# Substitutions in a minibinder against a Megamimivirinae GTP-binding protein

The binder covered a largely hydrophobic surface on its target, a GTP-binding protein from Megamimivirinae. That surface comprised the N-terminal helical region, a later helix and a strand edge with backbone groups available for hydrogen bonding. All structures here were modelled, so every effect on binding is a prediction and not a measurement.

Target sequence: MSHNIASTIRNYYPKLFVKETIQNDFKLPPEKYDGHIEYKRTLINCDNIKIEQYATQMKWRIFQRKKLRATYFIGVDDDGSIYGLDNNELFESFKCFIEIANKINASIIGVNVIQINNKIIIKTGVMKKKMENEYIDFEDNNNY

Starting binder, with 67 residues and three helices: NLTEEEKEAAEAKKFLEMLLKMIDESDLSESEKKEDSSYVKFGLKALKSGGMTPEAIIQFLMAMLSQ

Predicted starting complex, target first:
Amino acid sequence: MSHNIASTIRNYYPKLFVKETIQNDFKLPPEKYDGHIEYKRTLINCDNIKIEQYATQMKWRIFQRKKLRATYFIGVDDDGSIYGLDNNELFESFKCFIEIANKINASIIGVNVIQINNKIIIKTGVMKKKMENEYIDFEDNNNY
Amino acid sequence: NLTEEEKEAAEAKKFLEMLLKMIDESDLSESEKKEDSSYVKFGLKALKSGGMTPEAIIQFLMAMLSQ
């Protein structure tokens, strides 16, 4: 029932939306112990203890490299298998993800919905916010 | 002077406010209007707090509204 709204978004922001449909039985590699990439099956039913644990984990992932940026795949098991999200899991997981990012003052910098067969996963990025009295060197010296 | 980031945020805010108006004026059921508006209002809060970039908010809204 939101077809008109979706068309409006796509028309107004055409560069943000590329078709990311993968037709084969795609599987991601198993999650590495180290590095900036984290897999989550879902992020639902997160109590305060889970939020704190995940915030610590997110901070650790962000500081794995000098860009201070981490990538999350939500809807993916640790072994790289595609779990997939339904609509409720998608919205609830994203709300929890934002709460986790806020806990460490990080900003969400991208949300890509990827369809793999009949399953949907989210690839999203987080980056440490700059504070007014805090300087972080992001290698943005490639300024255009 | 406004930075490019401030310009993008201002344009995104205007766009999200337009989406709210479109939803309200639509032929959707009251339940559907409430649900879709809640996603856009969530996006507006995220935009104001700076917890999501404008592009991330738009991508999120497409995912929620294109179901």
């Amino acid at each position: 029932m939101s077809h008109n709204i979706a068309s409006t978004i796509r028309n107004y922001y055409p560069k943000l939306f590329v078709k990311e449909t993968i037709q084969n039985d795609f599987k991601l590699p198993p999650e590495k112990y180290d590095g900036h990439i984290e897999y989550k099956r879902t992020l639902i039913n997160c109590d305060n203890i889970k939020i704190e644990q995940y915030a610590t984990q997110m901070k650790w992932r962000i500081f794995q490299r000098k860009k201070l940026r981490a990538t999350y795949f939500i809807g993916v098991d640790d072994d790289g298998s595609i779990y997939g999200l339904d609509n409720n899991e998608l919205f609830e997981s994203f709300k929890c993800f934002i709460e986790i990012a806020n806990k460490i003052n990080a900003s969400i910098i991208g949300v890509n919905v990827i369809q793999i067969n009949n399953k949907i996963i989210i690839k999203t990025g987080v980056m440490k916010k700059k504070m007014e009295n805090e300087y972080i060197d992001f290698e943005d010296n490639n300024n255009y | 002077n406004l930075t490019e980031e401030e310009k993008e945020a201002a344009e995104a805010k205007k766009f999200l406010e337009m989406l709210l108006k479109m939803i309200d004026e639509s032929d959707l059921s009251e339940s559907e209007k409430k649900e879709d508006s809640s996603y856009v209002k969530f996006g507006l809060k995220a935009l104001k707090s700076g917890g999501m970039t404008p592009e991330a908010i738009i991508q999120f809204l497409m995912a929620m509204l294109s179901q």

At each step, a script made substitutions in the parent, meaning the best binder design so far.

## Helix 3 and helix 1 on the hydrophobic surface

Step 1 combined A56M, M62F and Q67E. A56 had rested on target I108, I109 and G110, M62 had sat among target A6, I9, R10 and F17, and Q67 had hydrogen-bonded to target N87. The set seemed to hurt predicted binding, and the parent stayed. The variant could not be placed reliably. Larger side chains may have crowded two fitted sites, though no substitution was isolated.

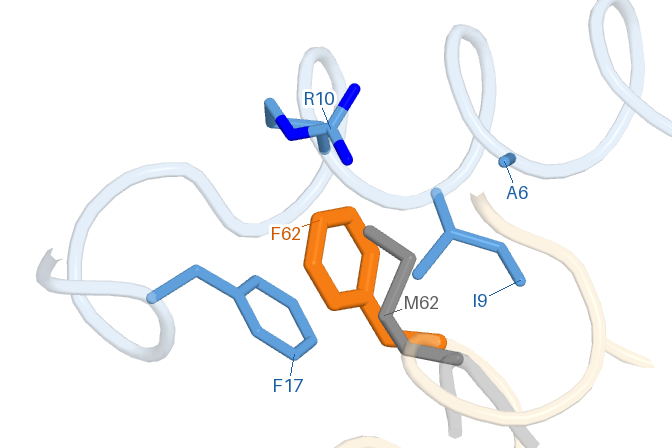
M62F laid onto the parent's pose near target A6, I9, R10 and F17, with the old side chain gray, the new one orange and target residues blue. The close-ups each come from a single predicted structure, whose polar contacts are dashed; only those that persist from model to model count as bonds in the text.

Step 2 made F15Y in helix 1, where the phenylalanine had lain against target T8, I9, Y12 and Y13. If applied, this substitution was expected to lower binding, so it was dropped. No dependable bound arrangement emerged. Tyrosine adds only a hydroxyl, suggesting that the site lacked either room or a hydrogen-bond partner for it.

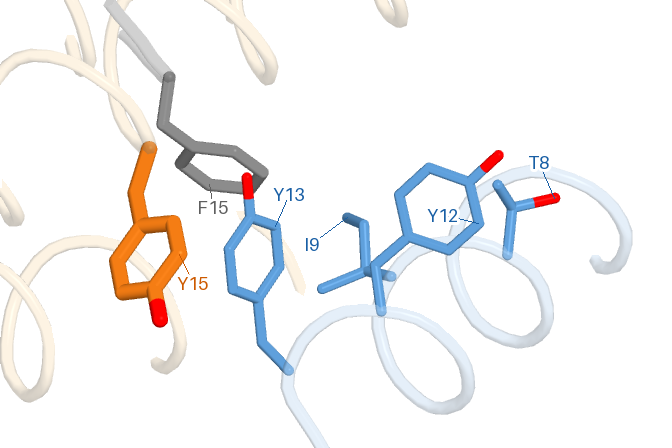
F15Y beside target T8, I9, Y12 and Y13.

## Helix 2 and its flanking loops

Step 3 made E35Q in helix 2, at a position without lasting target contact. When it was put into the binder, predicted affinity rose sharply, and the variant became the parent. Q35 also stayed clear of the target, but the backbone of binder S49 gained a hydrogen bond to target K129. Removing a charge from an acidic stretch may have steadied the helix; the contacts alone did not explain so large a gain.

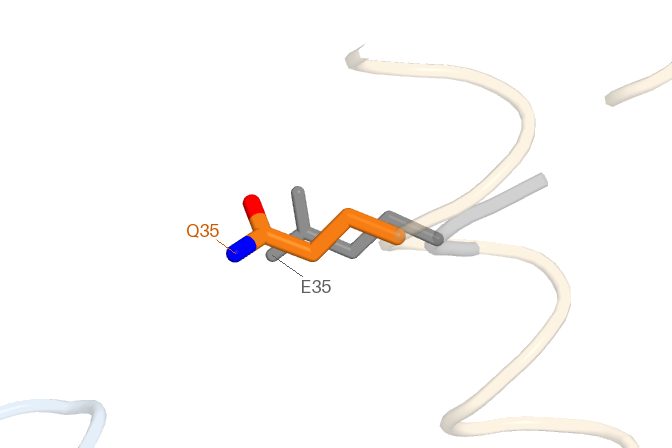
E35Q, with no target residue close enough to draw.

Step 4 combined L28I, D36N and M52F. L28 had touched target M1, D36 had no regular partner, and M52 had nestled against target F94, I98 and I108. With these applied, modelled binding was greatly reduced, and the parent was kept. I28 still met target M1, and N36 grazed target S2. F52 touched target I98 and I108 but not F94, and the bond from binder S49 to target K129 disappeared. A rigid ring may have fitted less well than flexible methionine.

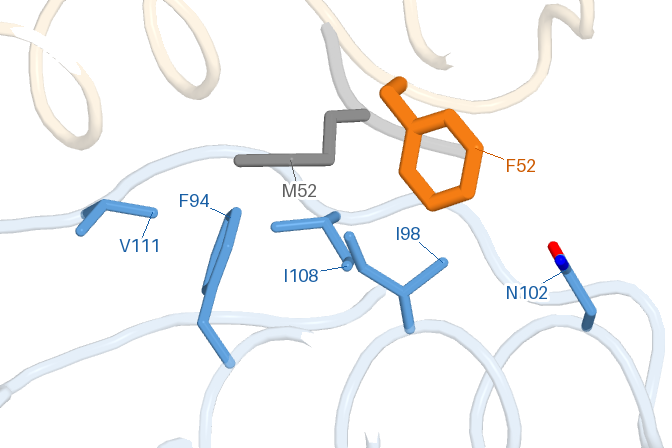
M52F among target F94, I98, N102, I108 and V111.

## Along the strand edge

Step 5 made Q59L in helix 3. The glutamine had leaned on target V111 and hydrogen-bonded to its backbone. The prediction on this target was a probable large impairment, and the parent stood. The model found no trustworthy placement. Leucine is of similar size but has no amide, so the missing hydrogen bond was a likely cause.

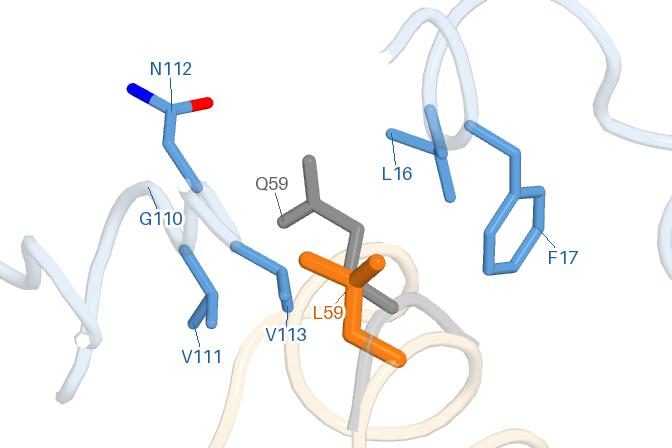
Q59L near target L16, F17, V111 and N112.

Step 6 made G51S in the loop before helix 3, where glycine had formed a backbone-to-backbone hydrogen bond with target I108. Through this modification, computed affinity held about steady, and the parent kept glycine. S51 preserved the backbone bond and added a hydrogen bond to target N102. A small side chain apparently fitted, but its new bond may only have replaced one to water.

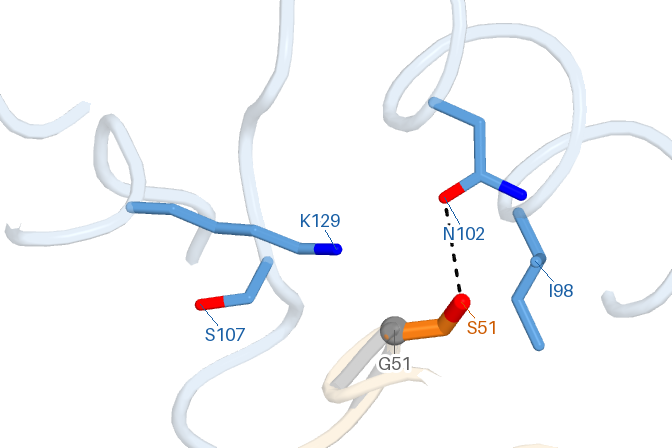
G51S near target I98, N102, S107 and K129.

Step 7 paired G51K with L65Q. G51 had bonded to the backbone of target I108, and L65 had covered target I5. The pair appeared to weaken predicted binding and was discarded. K51 kept the backbone bond and touched target N102, while Q65 left target I5 for A6 and a hydrogen bond to R10. Binder D36 and Y39 gained contacts at the target's N-terminus, but binder S49 lost target K129. The added contacts perhaps failed to repay the loss of leucine's hydrophobic packing.

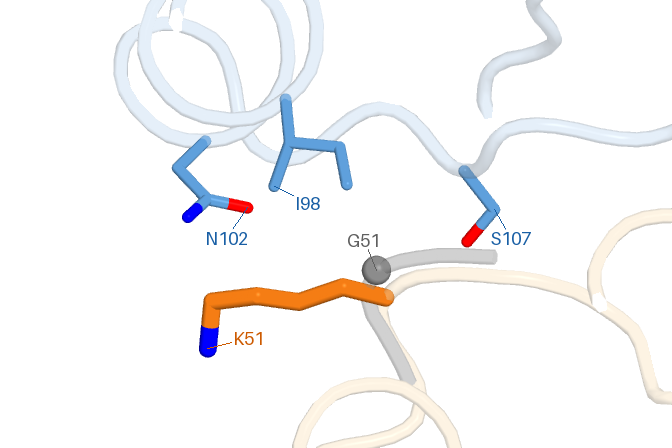
G51K near target I98, N102 and S107.

## The contact face of helix 3

Step 8 combined A56T, M62Y and Q67S. A56 had lain on target I108 through G110, M62 among target A6, I9, R10 and F17, and Q67 against target N87. If these were applied, binding was predicted to drop steeply, so the parent remained. No convincing complex formed. As in step 1, positions 56 and 62 had both grown, so crowding was plausible, now with polar hydroxyls to accommodate as well.

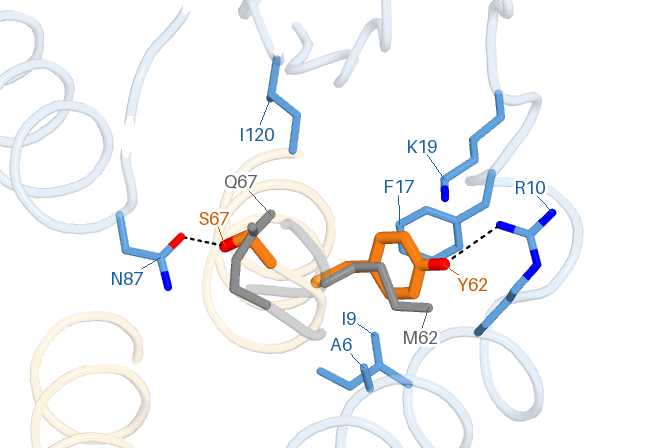
M62Y and Q67S with target A6, I9, R10, F17 and N87.

Step 9 paired E11A with A56R. E11 had hydrogen-bonded to target Y12, and A56 had faced target I108, I109 and G110. When both went into the binder, expected affinity fell heavily, and neither was kept. The variant's placement was uncertain. Alanine could not make glutamate's bond, and a long, charged arginine probably suited the methyl-sized space poorly, but the effects were not separated.

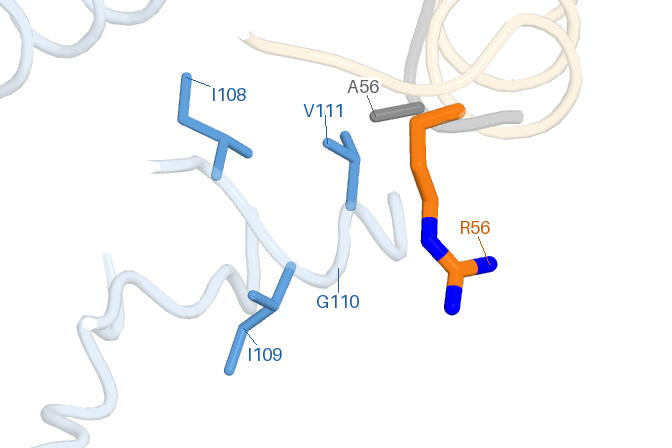
A56R against target I108, I109, G110 and V111.

Step 10 paired Q59Y with M62I. Q59 had bonded to the backbone of target V111, and M62 had filled the space by target A6, I9, R10 and F17. With the pair applied, predicted binding was much reduced, leaving the parent unchanged. No reliable contacts could be read. Tyrosine probably could not reproduce the amide's geometry, and branched isoleucine may have lacked methionine's reach.

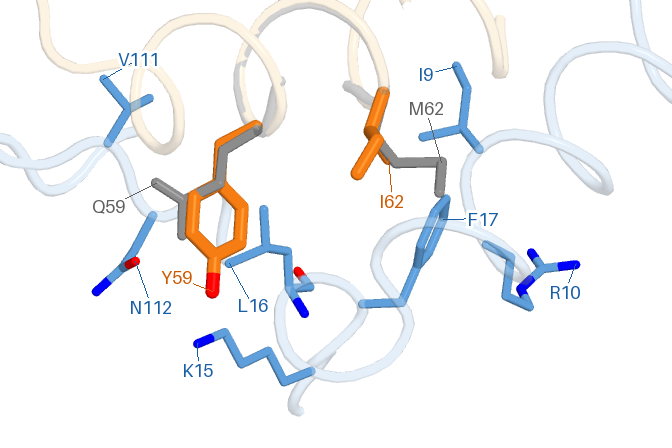
Q59Y and M62I near target I9, R10, L16, F17 and V111.

## The rim of the interface

Step 11 combined E4P, A12V and D36N. Neither E4 nor D36 had held a target contact, and A12 had only brushed target Y13. The computed verdict was a probable improvement, and all three joined E35Q in the parent. P4 and N36 made no lasting contact, and V12 still only brushed target Y13, so the interface did not explain the gain. An effect on the binder's fold was possible, since proline can suit the start of a helix and D36N removed another charge from helix 2.

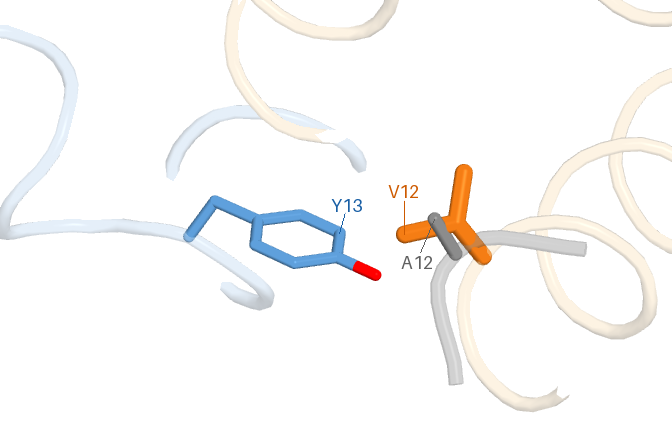
A12V beside target Y13.

## Helix 2 and the strand-pairing loop

Step 12 combined Y39E, G51Y and Q67T. Y39 had rested on target F91, G51 had paired with target I108, and Q67 had touched target N87. Once the binder was modified this way, its predicted affinity fell sharply, and the set was dropped. The model gave no secure binding position. A charge facing an aromatic surface, or a bulky ring in the loop, could have been responsible.

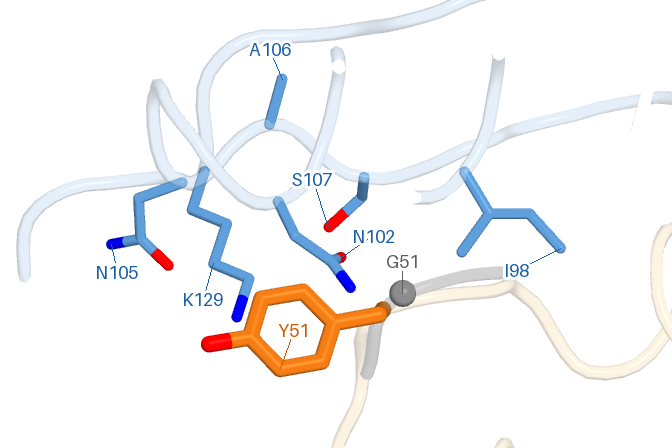
G51Y near target I98, N102, S107 and K129.

Step 13 paired M52K with T53V. M52 had contacted target I98 and I108, while T53 had bonded backbone to backbone with target I108 and touched target I109. The pair seemed to hurt modelled binding badly and was not retained. The bound arrangement was unresolved. Lysine's charge probably suited the isoleucine patch poorly, although losing the threonine hydroxyl may also have unsettled the start of helix 3.

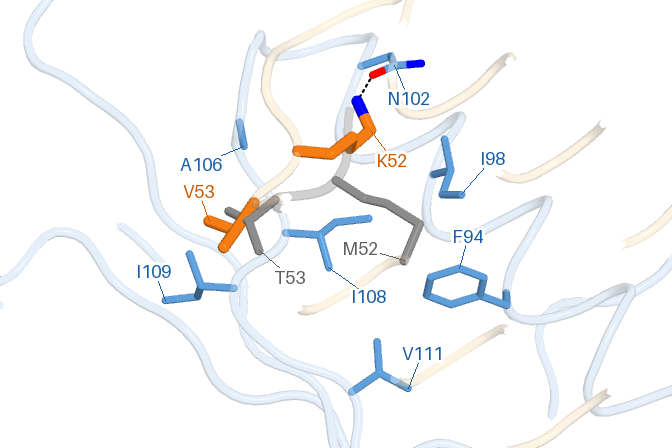
M52K and T53V with target F94, I98, I108 and I109.

## Around the target's N-terminus

Step 14 made M18S in helix 1, where methionine had only skimmed target T8. If it was applied, binding was expected to stay roughly flat, and the parent kept methionine. S18 had no persistent target contact. The original contact was presumably too marginal to matter much.

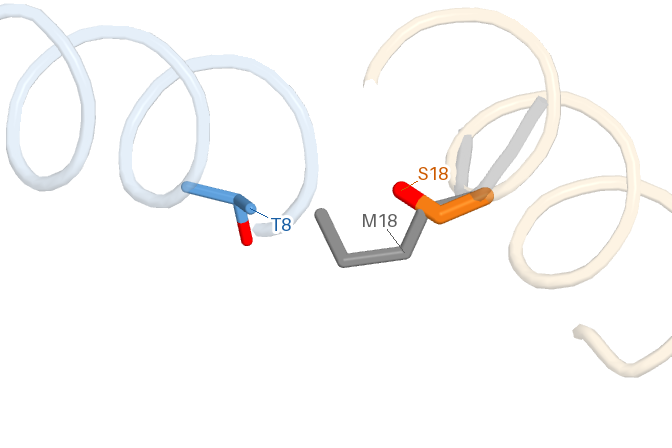
M18S beside target T8.

Step 15 paired L28I with I57V. L28 had lain against target M1, and I57 in helix 3 had no stable target partner. When both were put in, predicted affinity rose, and the variant became the parent. I28 only grazed target M1, and V57 remained off the interface. These contacts did not account for the gain, which may have come from packing within the binder. L28I and D36N had now each appeared in an improved parent, making M52F the likeliest, though unproven, cause of the loss in step 4.

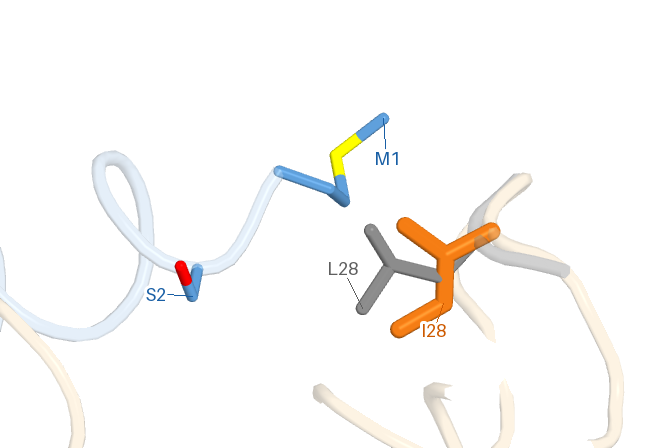
L28I near target M1 and S2.

## The hydrophobic patches and their charged neighbors

Step 16 combined Y39L, T53I and M62D. Y39 had touched target F91 and hydrogen-bonded to target N87. T53 had held target I108 and I109, and M62 had sat among target A6, I9, R10 and F17. With these applied, computed binding was greatly reduced, and the parent stood. The binder shifted: L39 scarcely reached target F91, I53 touched target I108 without the backbone bond, and D62 made only a salt bridge to target R10. Binder F42 also lost target F91 and K95, and binder Q59 lost a bond to the backbone of target L16. The salt bridge apparently could not replace the lost packing and backbone bonds.

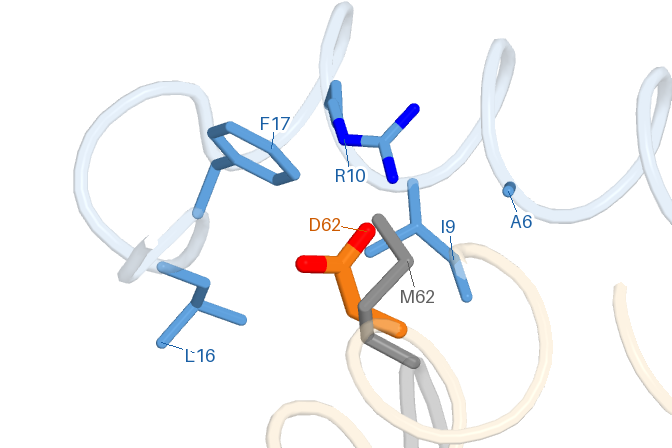
M62D among target A6, I9, R10, L16 and F17.

Step 17 combined S38D, Y39L and G51D. S38 had brushed target F91, Y39 had engaged target F91 and N87, and G51 had paired with target I108. The prediction was a probable impairment, and the set was not kept. D38 had no steady contact, and L39 kept target F91 but lost the bond to N87. D51 retained its backbone bond, touched target I98, hydrogen-bonded to target N102 and formed a salt bridge with target K129, while binder M52 regained target F94. Losing the tyrosine or adding charge to helix 2 may have outweighed these additions.

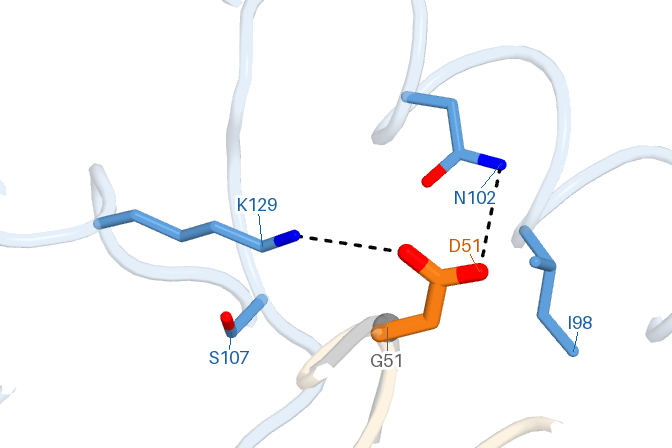
G51D with target I98, N102, S107 and K129.

## The whole interface

The best design came from step 15 and carried E4P, A12V, L28I, E35Q, D36N and I57V. Its predicted binding was far better than that of the starting design, and its interface was modelled with confidence.

Final binder: NLTPEEKEAAEVKKFLEMLLKMIDESDISESEKKQNSSYVKFGLKALKSGGMTPEAVIQFLMAMLSQ

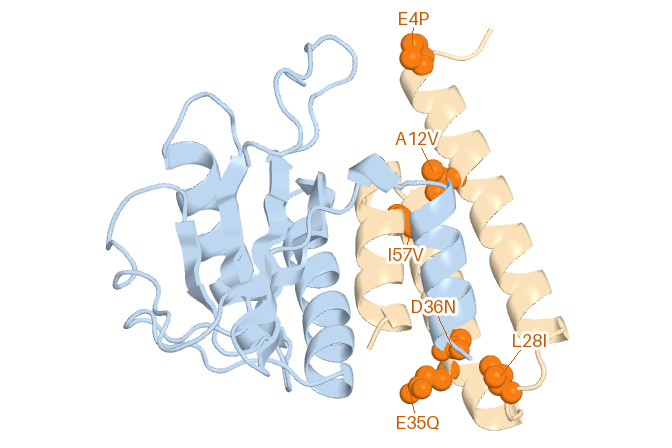
The final complex, with the target pale blue, the binder pale orange and side chains that differ from the start as orange spheres.

The predictions favored a hydrophobic face anchored by hydrogen bonds to the target's backbone. Single substitutions supported phenylalanine at binder position 15, against the target's N-terminal helix, and glutamine at 59, reaching the backbone of target V111 and L16. Combined substitutions suggested, less firmly, a small alanine at 56, flexible methionines at 52 and 62, tyrosine at 39 and leucine at 65. The backbones of binder G51 and T53 paired with target I108. Binder F42, F60 and M64 covered the patch around target F91, and binder L19, M22 and I23 covered target I5, but none of these was varied.

The predictions disfavored sets that put bulk or charge into the fitted hydrophobic sites, and extra polar contacts from position 51 brought no net gain. They favored preserving the central contacts while adjusting positions at or beyond the rim, most clearly by replacing the glutamate at binder position 35 with neutral glutamine.